Here is our target, a MarR family transcriptional regulator from Alphaproteobacteria: MKEDSKPYKWPSRTDSLGYMVNWAARLFAREMDEALRPFGLMSGQLPVIFALADGKTRSQRELVNLAAVEQSTMAKTLSRMERDGLIERKPDPNDRRSTTISLSPLMSVRLPEVAAAVAVINARSHTHLSEEEGERLLDLLHWAIKGLAERP

And here is the 94-residue minibinder we start from: PFDFADIFARYRPKFGDDDSFDAFFSIIVAYLAAYKGLRSFPPGSRAMRYLRRLLRKAAKQIRKLLRDNPNLDPEDRAVFRRLLREILDILRRN

Predicted complex (target, then binder):
């Protein structure tokens, strides 16, 4: 049997899970940025906002772990958010080299409306999905993420 | 007619464990998102059905909260009963 004699065929870009996930991510970010503009927010700030939604304070290291972003990227995001009055920092009383971070009072008051705007964008993403298809898609994405998060 | 900024501020510190906070937050978000969706999506659309599913989950969570916490202050119980009534009204009318 000579499998070498068959021409290989490169898969279509739309046959790639990674390509499609990244395309969906760009569309979500664009739509969320538009919906969040009245709040003075960008979609990239949402992981920080939701990690602080319960009113607890957290260190930058804890936020890096929760948002799965690099330390330097988180530092820049937090600096912009602090400048914009979205978060507050205080020296950690137990570690002078670190700070604790919390949502500002103004951001805390707006948080339910911010989350609702995100939920409306999620609802739009279901326009062509049945309820069962949407649930299945989310479940399959959890498994795909798990496969990528585990190191060989 | 709910002041959700006040409700959120009042109840956020009362739900100290992560699961209780997540349930509380999801109830408020489901209500607000559905209210916005009634202005944004056609009746019967799949987007509106997604928001109605969030509302059904919220109603279930409020009922469980009320059953599991018989010693809630009467004021707190009244707030959650009113939220439940509003959610059920939205589901019946839309």
């Amino acid at each position: 049997m000579k499998e070498d004699s068959k021409p290989y065929k490169w898969p279509s870009r739309t046959d790639s899970l990674g390509y499609m996930v990244n395309w969906a991510a760009r569309l979500f970010a664009r739509e969320m940025d538009e919906a969040l503009r009245p709040f003075g927010l960008m979609s990239g700030q949402l992981p920080v906002i939701f990690a602080l939604a319960d009113g607890k304070t957290r260190s930058q290291r804890e936020l890096v772990n929760l948002a799965a972003v690099e330390q330097s990227t988180m530092a820049k995001t937090l600096s912009r958010m602090e400048r914009d009055g979205l978060i507050e920092r205080k020296p950690d009383p137990n570690d002078r080299r670190s700070t604790t971070i919390s949502l500002s009072p103004l951001m805390s008051v707006r948080l339910p409306e911010v989350a609702a705007a995100v939920a409306v964008i999620n609802a739009r993403s279901h326009t062509h999905l049945s309820e069962e298809e949407g649930e299945r898609l989310l479940d399959l994405l959890h498994w795909a993420i798990k496969g990528l998060a585990e190191r060989p | 007619p709910f002041d959700f900024a006040d409700i959120f501020a009042r109840y956020r510190p009362k739900f100290g464990d992560d699961d209780s906070f997540d349930a509380f937050f999801s109830i408020i978000v489901a209500y607000l998102a559905a209210y916005k969706g009634l202005r944004s999506f056609p009746p019967g659309s799949r987007a509106m059905r997604y928001l109605r599913r969030l509302l059904r989950k919220a109603a279930k969570q409020i009922r469980k909260l009320l059953r599991d916490n018989p010693n809630l202050d009467p004021e707190d119980r009244a707030v959650f009963r009113r939220l439940l009534r509003e959610i059920l009204d939205i589901l019946r009318r839309n």

The site runs along the target's helical surface from S108 to H126, where small side chains such as P112, A115, A116 and A123 leave room for a partner. At one end lies the target's A53 to K56 segment. At the other are its T127 to S130 loop and the acidic E131 and E135.

The binder brings F8 and R12 from helix 1, a largely hydrophobic face of helix 2, F41 from a loop, and helix 3, where its R53 and R56 form salt bridges with the target's glutamates.

Every structure and binding outcome here is a prediction, with no affinity measurement behind it. Each mutant is built on the best design so far, which we call the template, and compared with it. Substitutions are always in the binder, and they come in pairs, so we can seldom tell which one is responsible.

## L32E and A33M

We begin in helix 2 with L32E and A33M, and the mutant ranks far worse. In the template, L32 lies against the target's P112 and A33 against its A116. The mutant cannot be placed reliably, so we have no new contacts to read. Plausibly, glutamate brings an unwelcome charge to a nonpolar patch near the target's E113, and methionine needs more room than alanine leaves.

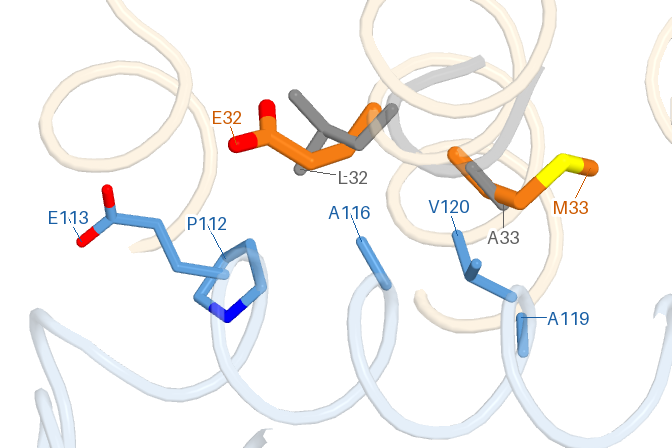
L32E and A33M near the target's P112, E113 and A116, with old side chains in gray, new ones in orange and target residues in blue. Each close-up shows one of several predicted models, with close polar atoms joined by dashes; the description keeps to bonds found in a majority of the models.

## F21W and F25Y

Changing two helix 2 aromatics, F21W and F25Y, gives a far poorer predicted binder. F21 normally rests on the target's A53 and D54, and F25 sits among its F50, L111 and A115. No dependable binding mode emerges for the mutant. These substitutions look conservative, but tryptophan is bulkier, and tyrosine's hydroxyl may lack a partner in such greasy surroundings.

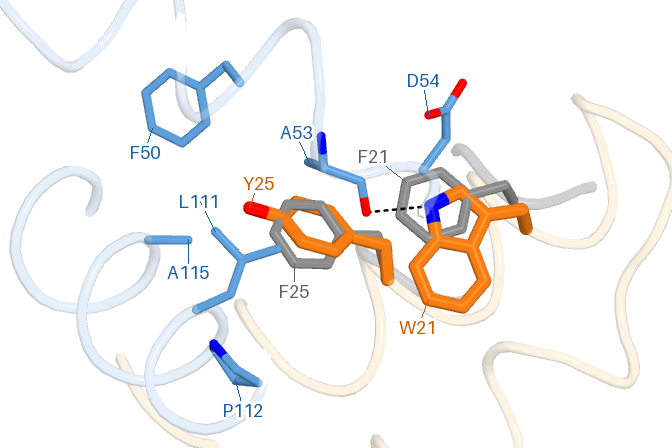
F21W and F25Y beside the target's F50, A53, D54, L111 and A115.

## F8V and F41L

With F8V in helix 1 and F41L in the loop, the design ranks far worse, and its placement is uncertain. The template's F8 covers the target's L111 and P112, while F41 spans its V120, A123 and R124. Both replacements are hydrophobic but smaller, which suggests that the reach of a ring matters in at least one place.

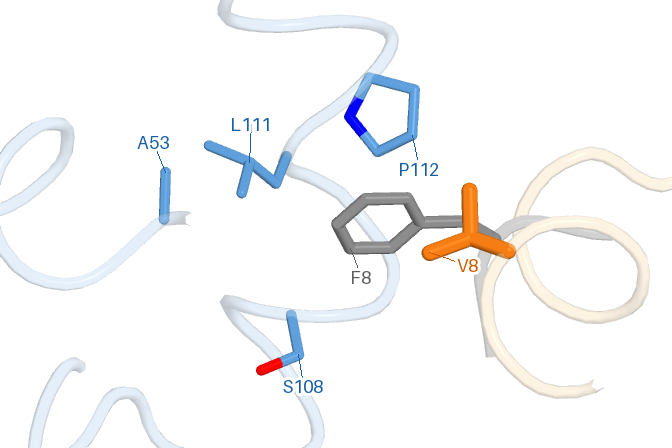
F8V near the target's S108, L111 and P112.

## F41E and R46M

Next come F41E and R46M, which make a much poorer predicted binder. R46, in helix 3, lies along the target's T127, L129 and S130 and hydrogen-bonds to its H128 backbone. Methionine's side chain cannot donate that bond, and glutamate puts a charge where F41 covers the target's V120 and A123. Either could hurt, though the mutant yields no trustworthy complex to inspect.

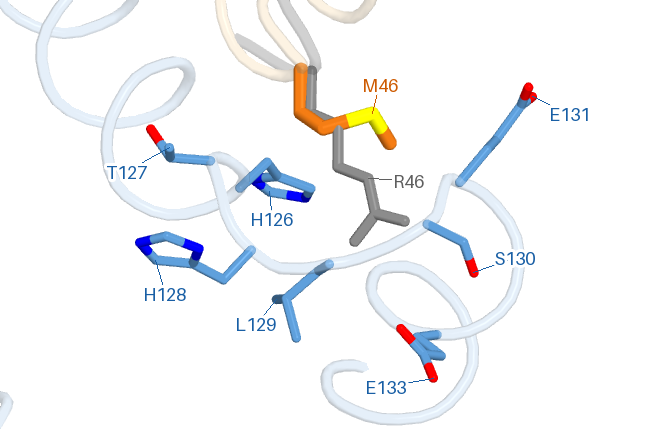
R46M beside the target's loop from T127 to S130.

## R12A and R46N

Replacing two arginines, R12A and R46N, leaves the design ranking worse. R12 hydrogen-bonds to the target's S108 and A53 backbone and touches its D54 and G55, whereas alanine keeps no lasting contact. N46 stays engaged, trading arginine's bond to the target's H128 for bonds to the backbone of T127 and L129. Losing R12 therefore looks like the likelier cost.

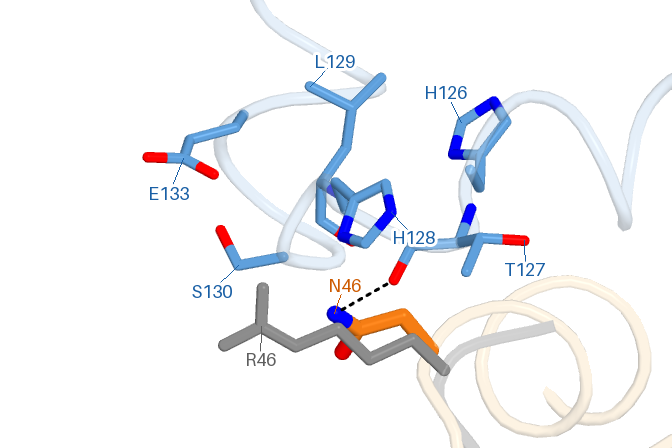
R46N with the target's T127, H128 and L129.

## F21L and A47F

The mutant carrying F21L and A47F ranks far below the template and has no convincing docked arrangement. Leucine offers less surface than F21 to the target's A53 and D54. A47, in helix 3, sits directly against the target's A123, and a phenyl ring in so close a space may hold the helices apart.

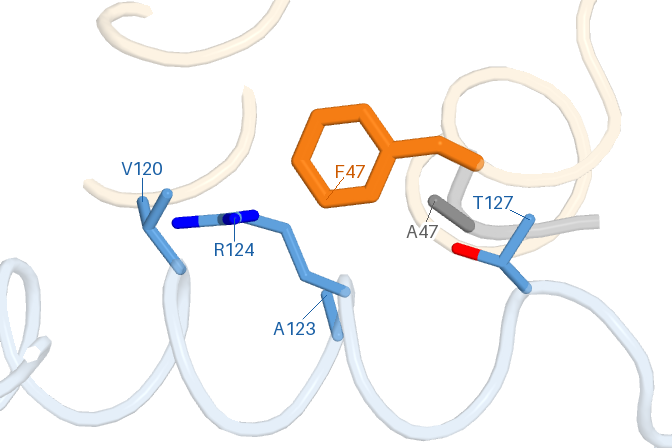
A47F near the target's V120, A123, R124 and T127.

## D18S and I28V

Now take D18S and I28V, both in helix 2: the ranking is essentially unchanged. D18 forms a salt bridge with the target's K56 but also sits near its negatively charged D54. Serine gives up attraction and repulsion together, and the two may roughly cancel. V28 still touches the target's P112, as isoleucine does. We keep the existing template.

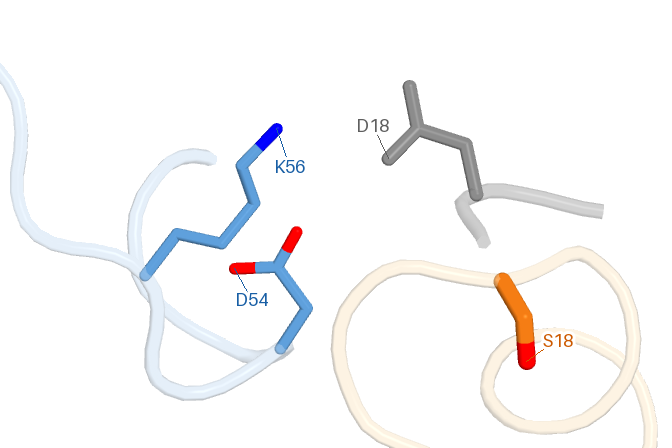
D18S beside the target's D54 and K56.

## Y50W and L51Y

In helix 3, Y50W and L51Y produce a far poorer predicted binder. W50 retains the target's A123 and H126 but loses N122, and Y51 touches A123 as leucine does. Now look at the neighbours: F41 loses the target's V120 and A123, and A47 also comes away from A123. The larger rings seem to disrupt the close fit here, and a new salt bridge from R46 to the target's E133 does not make up for it.

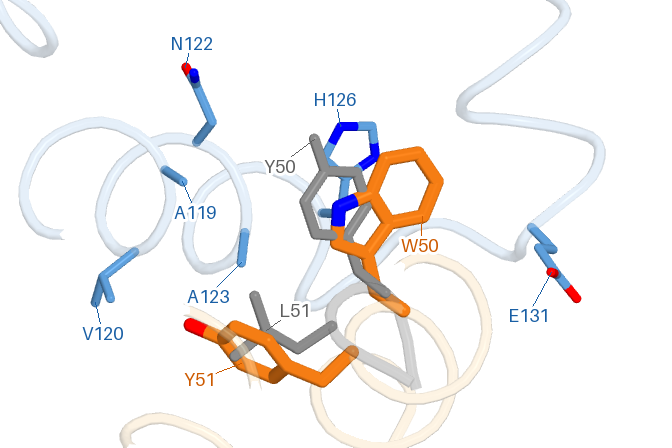
Y50W and L51Y around the target's N122, A123 and H126.

## L32W and K36R

Back in helix 2, L32W with K36R ranks far worse. Tryptophan reaches more of the target than leucine, adding E113 and A116 to P112, while position 36 moves from the target's V120 to A117. The contacts don't readily explain the drop, but they do show that touching more residues need not mean a better fit.

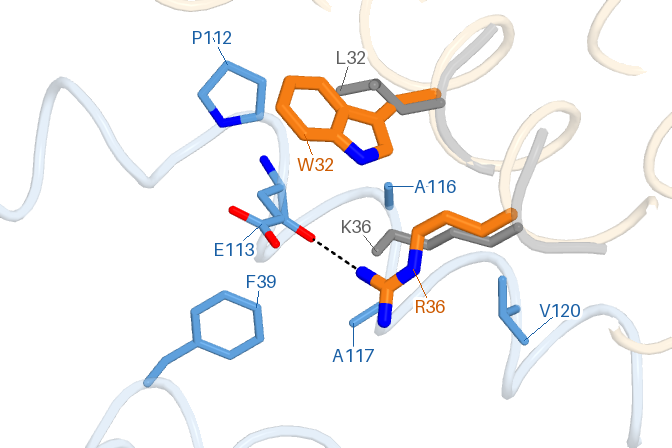
L32W and K36R near the target's P112, E113, A116, A117 and V120.

## A33F and R46Y

A33F and R46Y give another much poorer predicted binder, with no reliable position on the target. Phenylalanine is probably too large for the space between A33 and the target's A116. Tyrosine, meanwhile, is stiffer than arginine and may struggle to reach the backbone of the target's loop around H128.

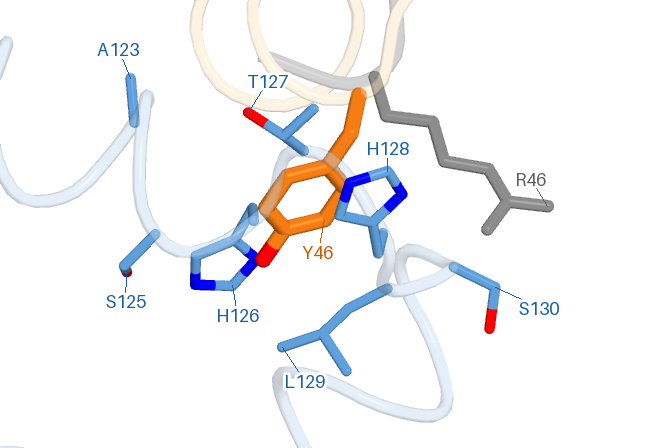
R46Y near the target's H126 to S130, with the mutant laid onto the template's pose.

## A5M and F8T

Turning to helix 1, A5M and F8T rank far worse. M5 makes fuller contact with the target's V109, which alanine only grazes. T8 touches V109 and P112 but loses L111. Further along, the binder's R12 leaves the target's D54 and G55, and its G16 loses a backbone hydrogen bond to the target's K56. Although F25 picks up the target's P112, this end of the interface appears to loosen, perhaps for want of the F8 ring.

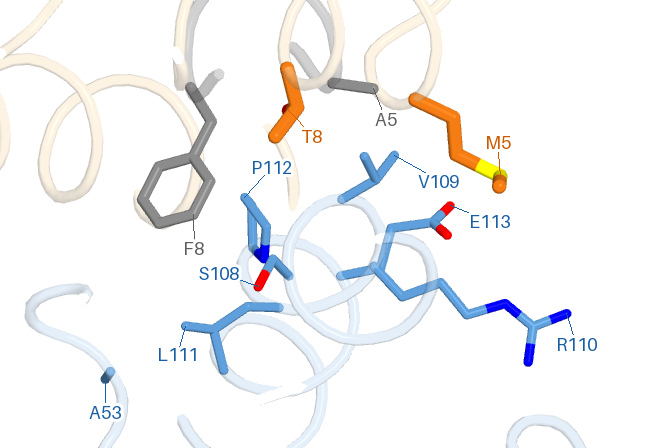
A5M and F8T near the target's V109, L111 and P112.

## F21R and A47P

With F21R and A47P, we have a better predicted binder. R21 only brushes the target's D54, giving up phenylalanine's hold on A53. P47 keeps the target's A123 and adds R124 and T127. Proline is compact and often comfortable near the start of a helix, so it may fill this space without crowding it.

Elsewhere, F25 gains the target's P112, and D18 is no longer close to its D54. R12 loses the target's G55, and G16 loses its backbone bond. We cannot divide the credit, and both substitutions enter the new template.

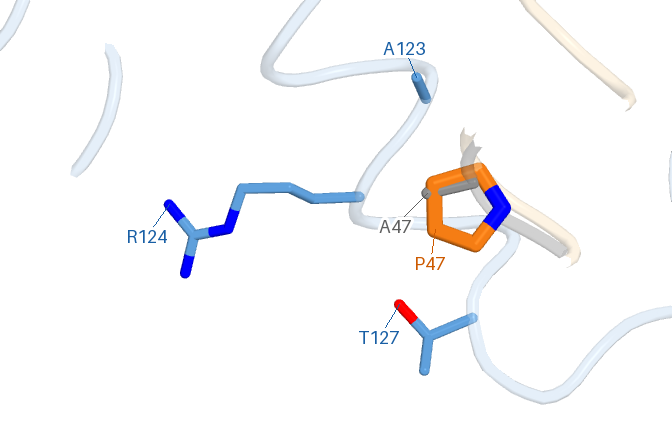
A47P against the target's A123, R124 and T127.

## L32I and R46N

On that template, L32I and R46N rank better again. L32 now touches the target's P112 and E113, and isoleucine adds A116. Nearby, V29 gains the target's P112 and A116, though K36 slips from its V120. Where R46 simply rests against the target's T127 and L129, asparagine's short amide also hydrogen-bonds to their backbone.

Recall that R46N makes these same bonds in the poorer mutant carrying R12A. That adds to our suspicion of R12A, without proving that asparagine drives the gain here. We carry both L32I and R46N forward.

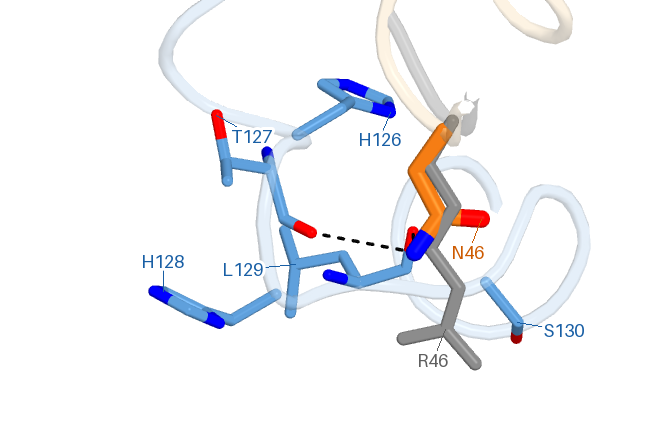
R46N alongside the target's T127, H128 and L129.

## A33R and K36P

Introducing A33R and K36P makes a far poorer predicted binder. A33's contact with the target's A116 disappears, as does K36's faint touch on V120, and neither replacement finds a steady partner. The binder shifts: F4 meets the target's P112 and L51 its A119, but R12's bond to the target's A53, D18's salt bridge and F25's contact with L111 are lost. Arginine may not fit at 33, and proline this far into helix 2 may distort it.

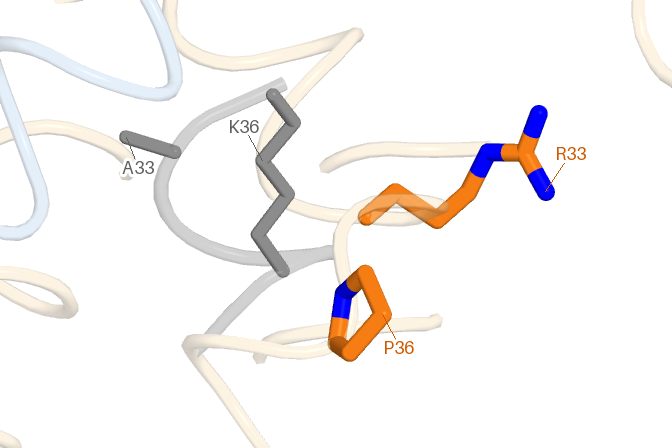
A33R and K36P, with the old binder laid onto the new pose and no target residue close enough to draw.

## D22F and V29T

The pair D22F and V29T, also in helix 2, ranks far worse. D22 just skims the target's D54, and phenylalanine finds no stable contact, probably leaving a hydrophobic ring exposed. T29 keeps the target's A115 and A116 but loses P112. Threonine is shaped much like valine, so its hydroxyl may be the difficulty on this nonpolar surface.

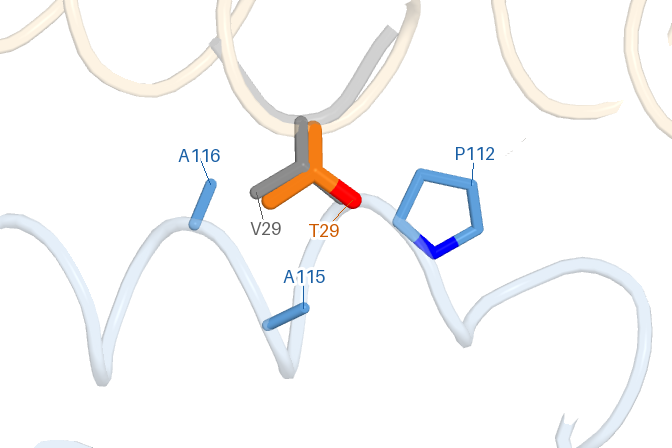
V29T against the target's P112, A115 and A116.

## R21F and F25L

R21F with F25L is a much poorer predicted binder. The restored F21 again meets the target's A53 and D54, R12 regains its bond to the target's S108, and D18 moves back near the like-charged D54. L25 keeps only the target's P112, losing L111 and A115. Since the starting design accommodates F21, the smaller side chain at 25 is the likelier cause, though we haven't separated the two.

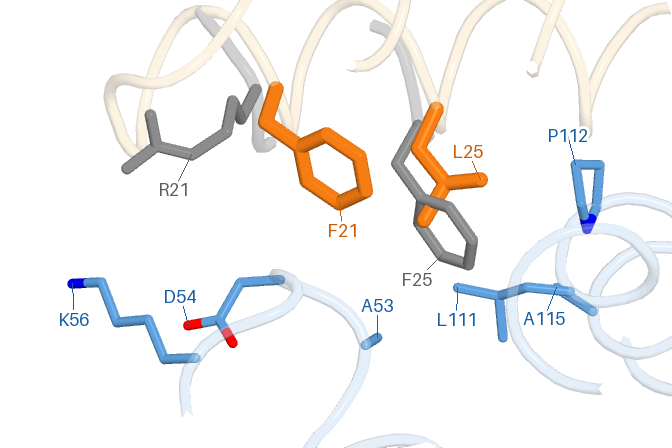
R21F and F25L near the target's A53, D54, L111, P112 and A115.

## What this target wants

Our best design carries F21R, L32I, R46N and A47P. It ranks better than the start, and its interface is predicted with confidence: PFDFADIFARYRPKFGDDDSRDAFFSIIVAYIAAYKGLRSFPPGSNPMRYLRRLLRKAAKQIRKLLRDNPNLDPEDRAVFRRLLREILDILRRN

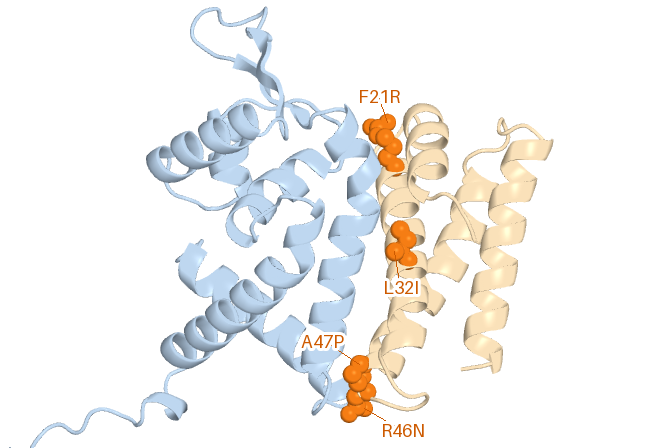
The whole final complex, with the target in pale blue, the binder in pale orange and side chains that differ from the start as orange spheres.

So what do the predictions favor, bearing in mind that the substitutions come in pairs? At the centre, they favor a close hydrophobic fit over the target's L111, P112, A115 and A116. The binder supplies phenylalanines at 8 and 25, branched aliphatic side chains at 28, 29 and 32, and a small alanine at 33. Around the target's A123, they favor F41, a compact proline at 47, Y50 and L51.

At the edges, the favored side chains are polar. The binder's R12 and N46 hydrogen-bond to the target's backbone, and its R53 and R56, which we never vary, pair with the target's E131 and E135. The D18 salt bridge looks dispensable, and position 21 need not be aromatic.

The predictions argue against shrinking the phenylalanines at 8, 25 and 41, removing R12, putting polar groups into the hydrophobic centre, or adding bulk at 32, 33, 47, 50 and 51. Above all, they favor keeping side chains small where the binder's helices come closest to the target's A116 and A123.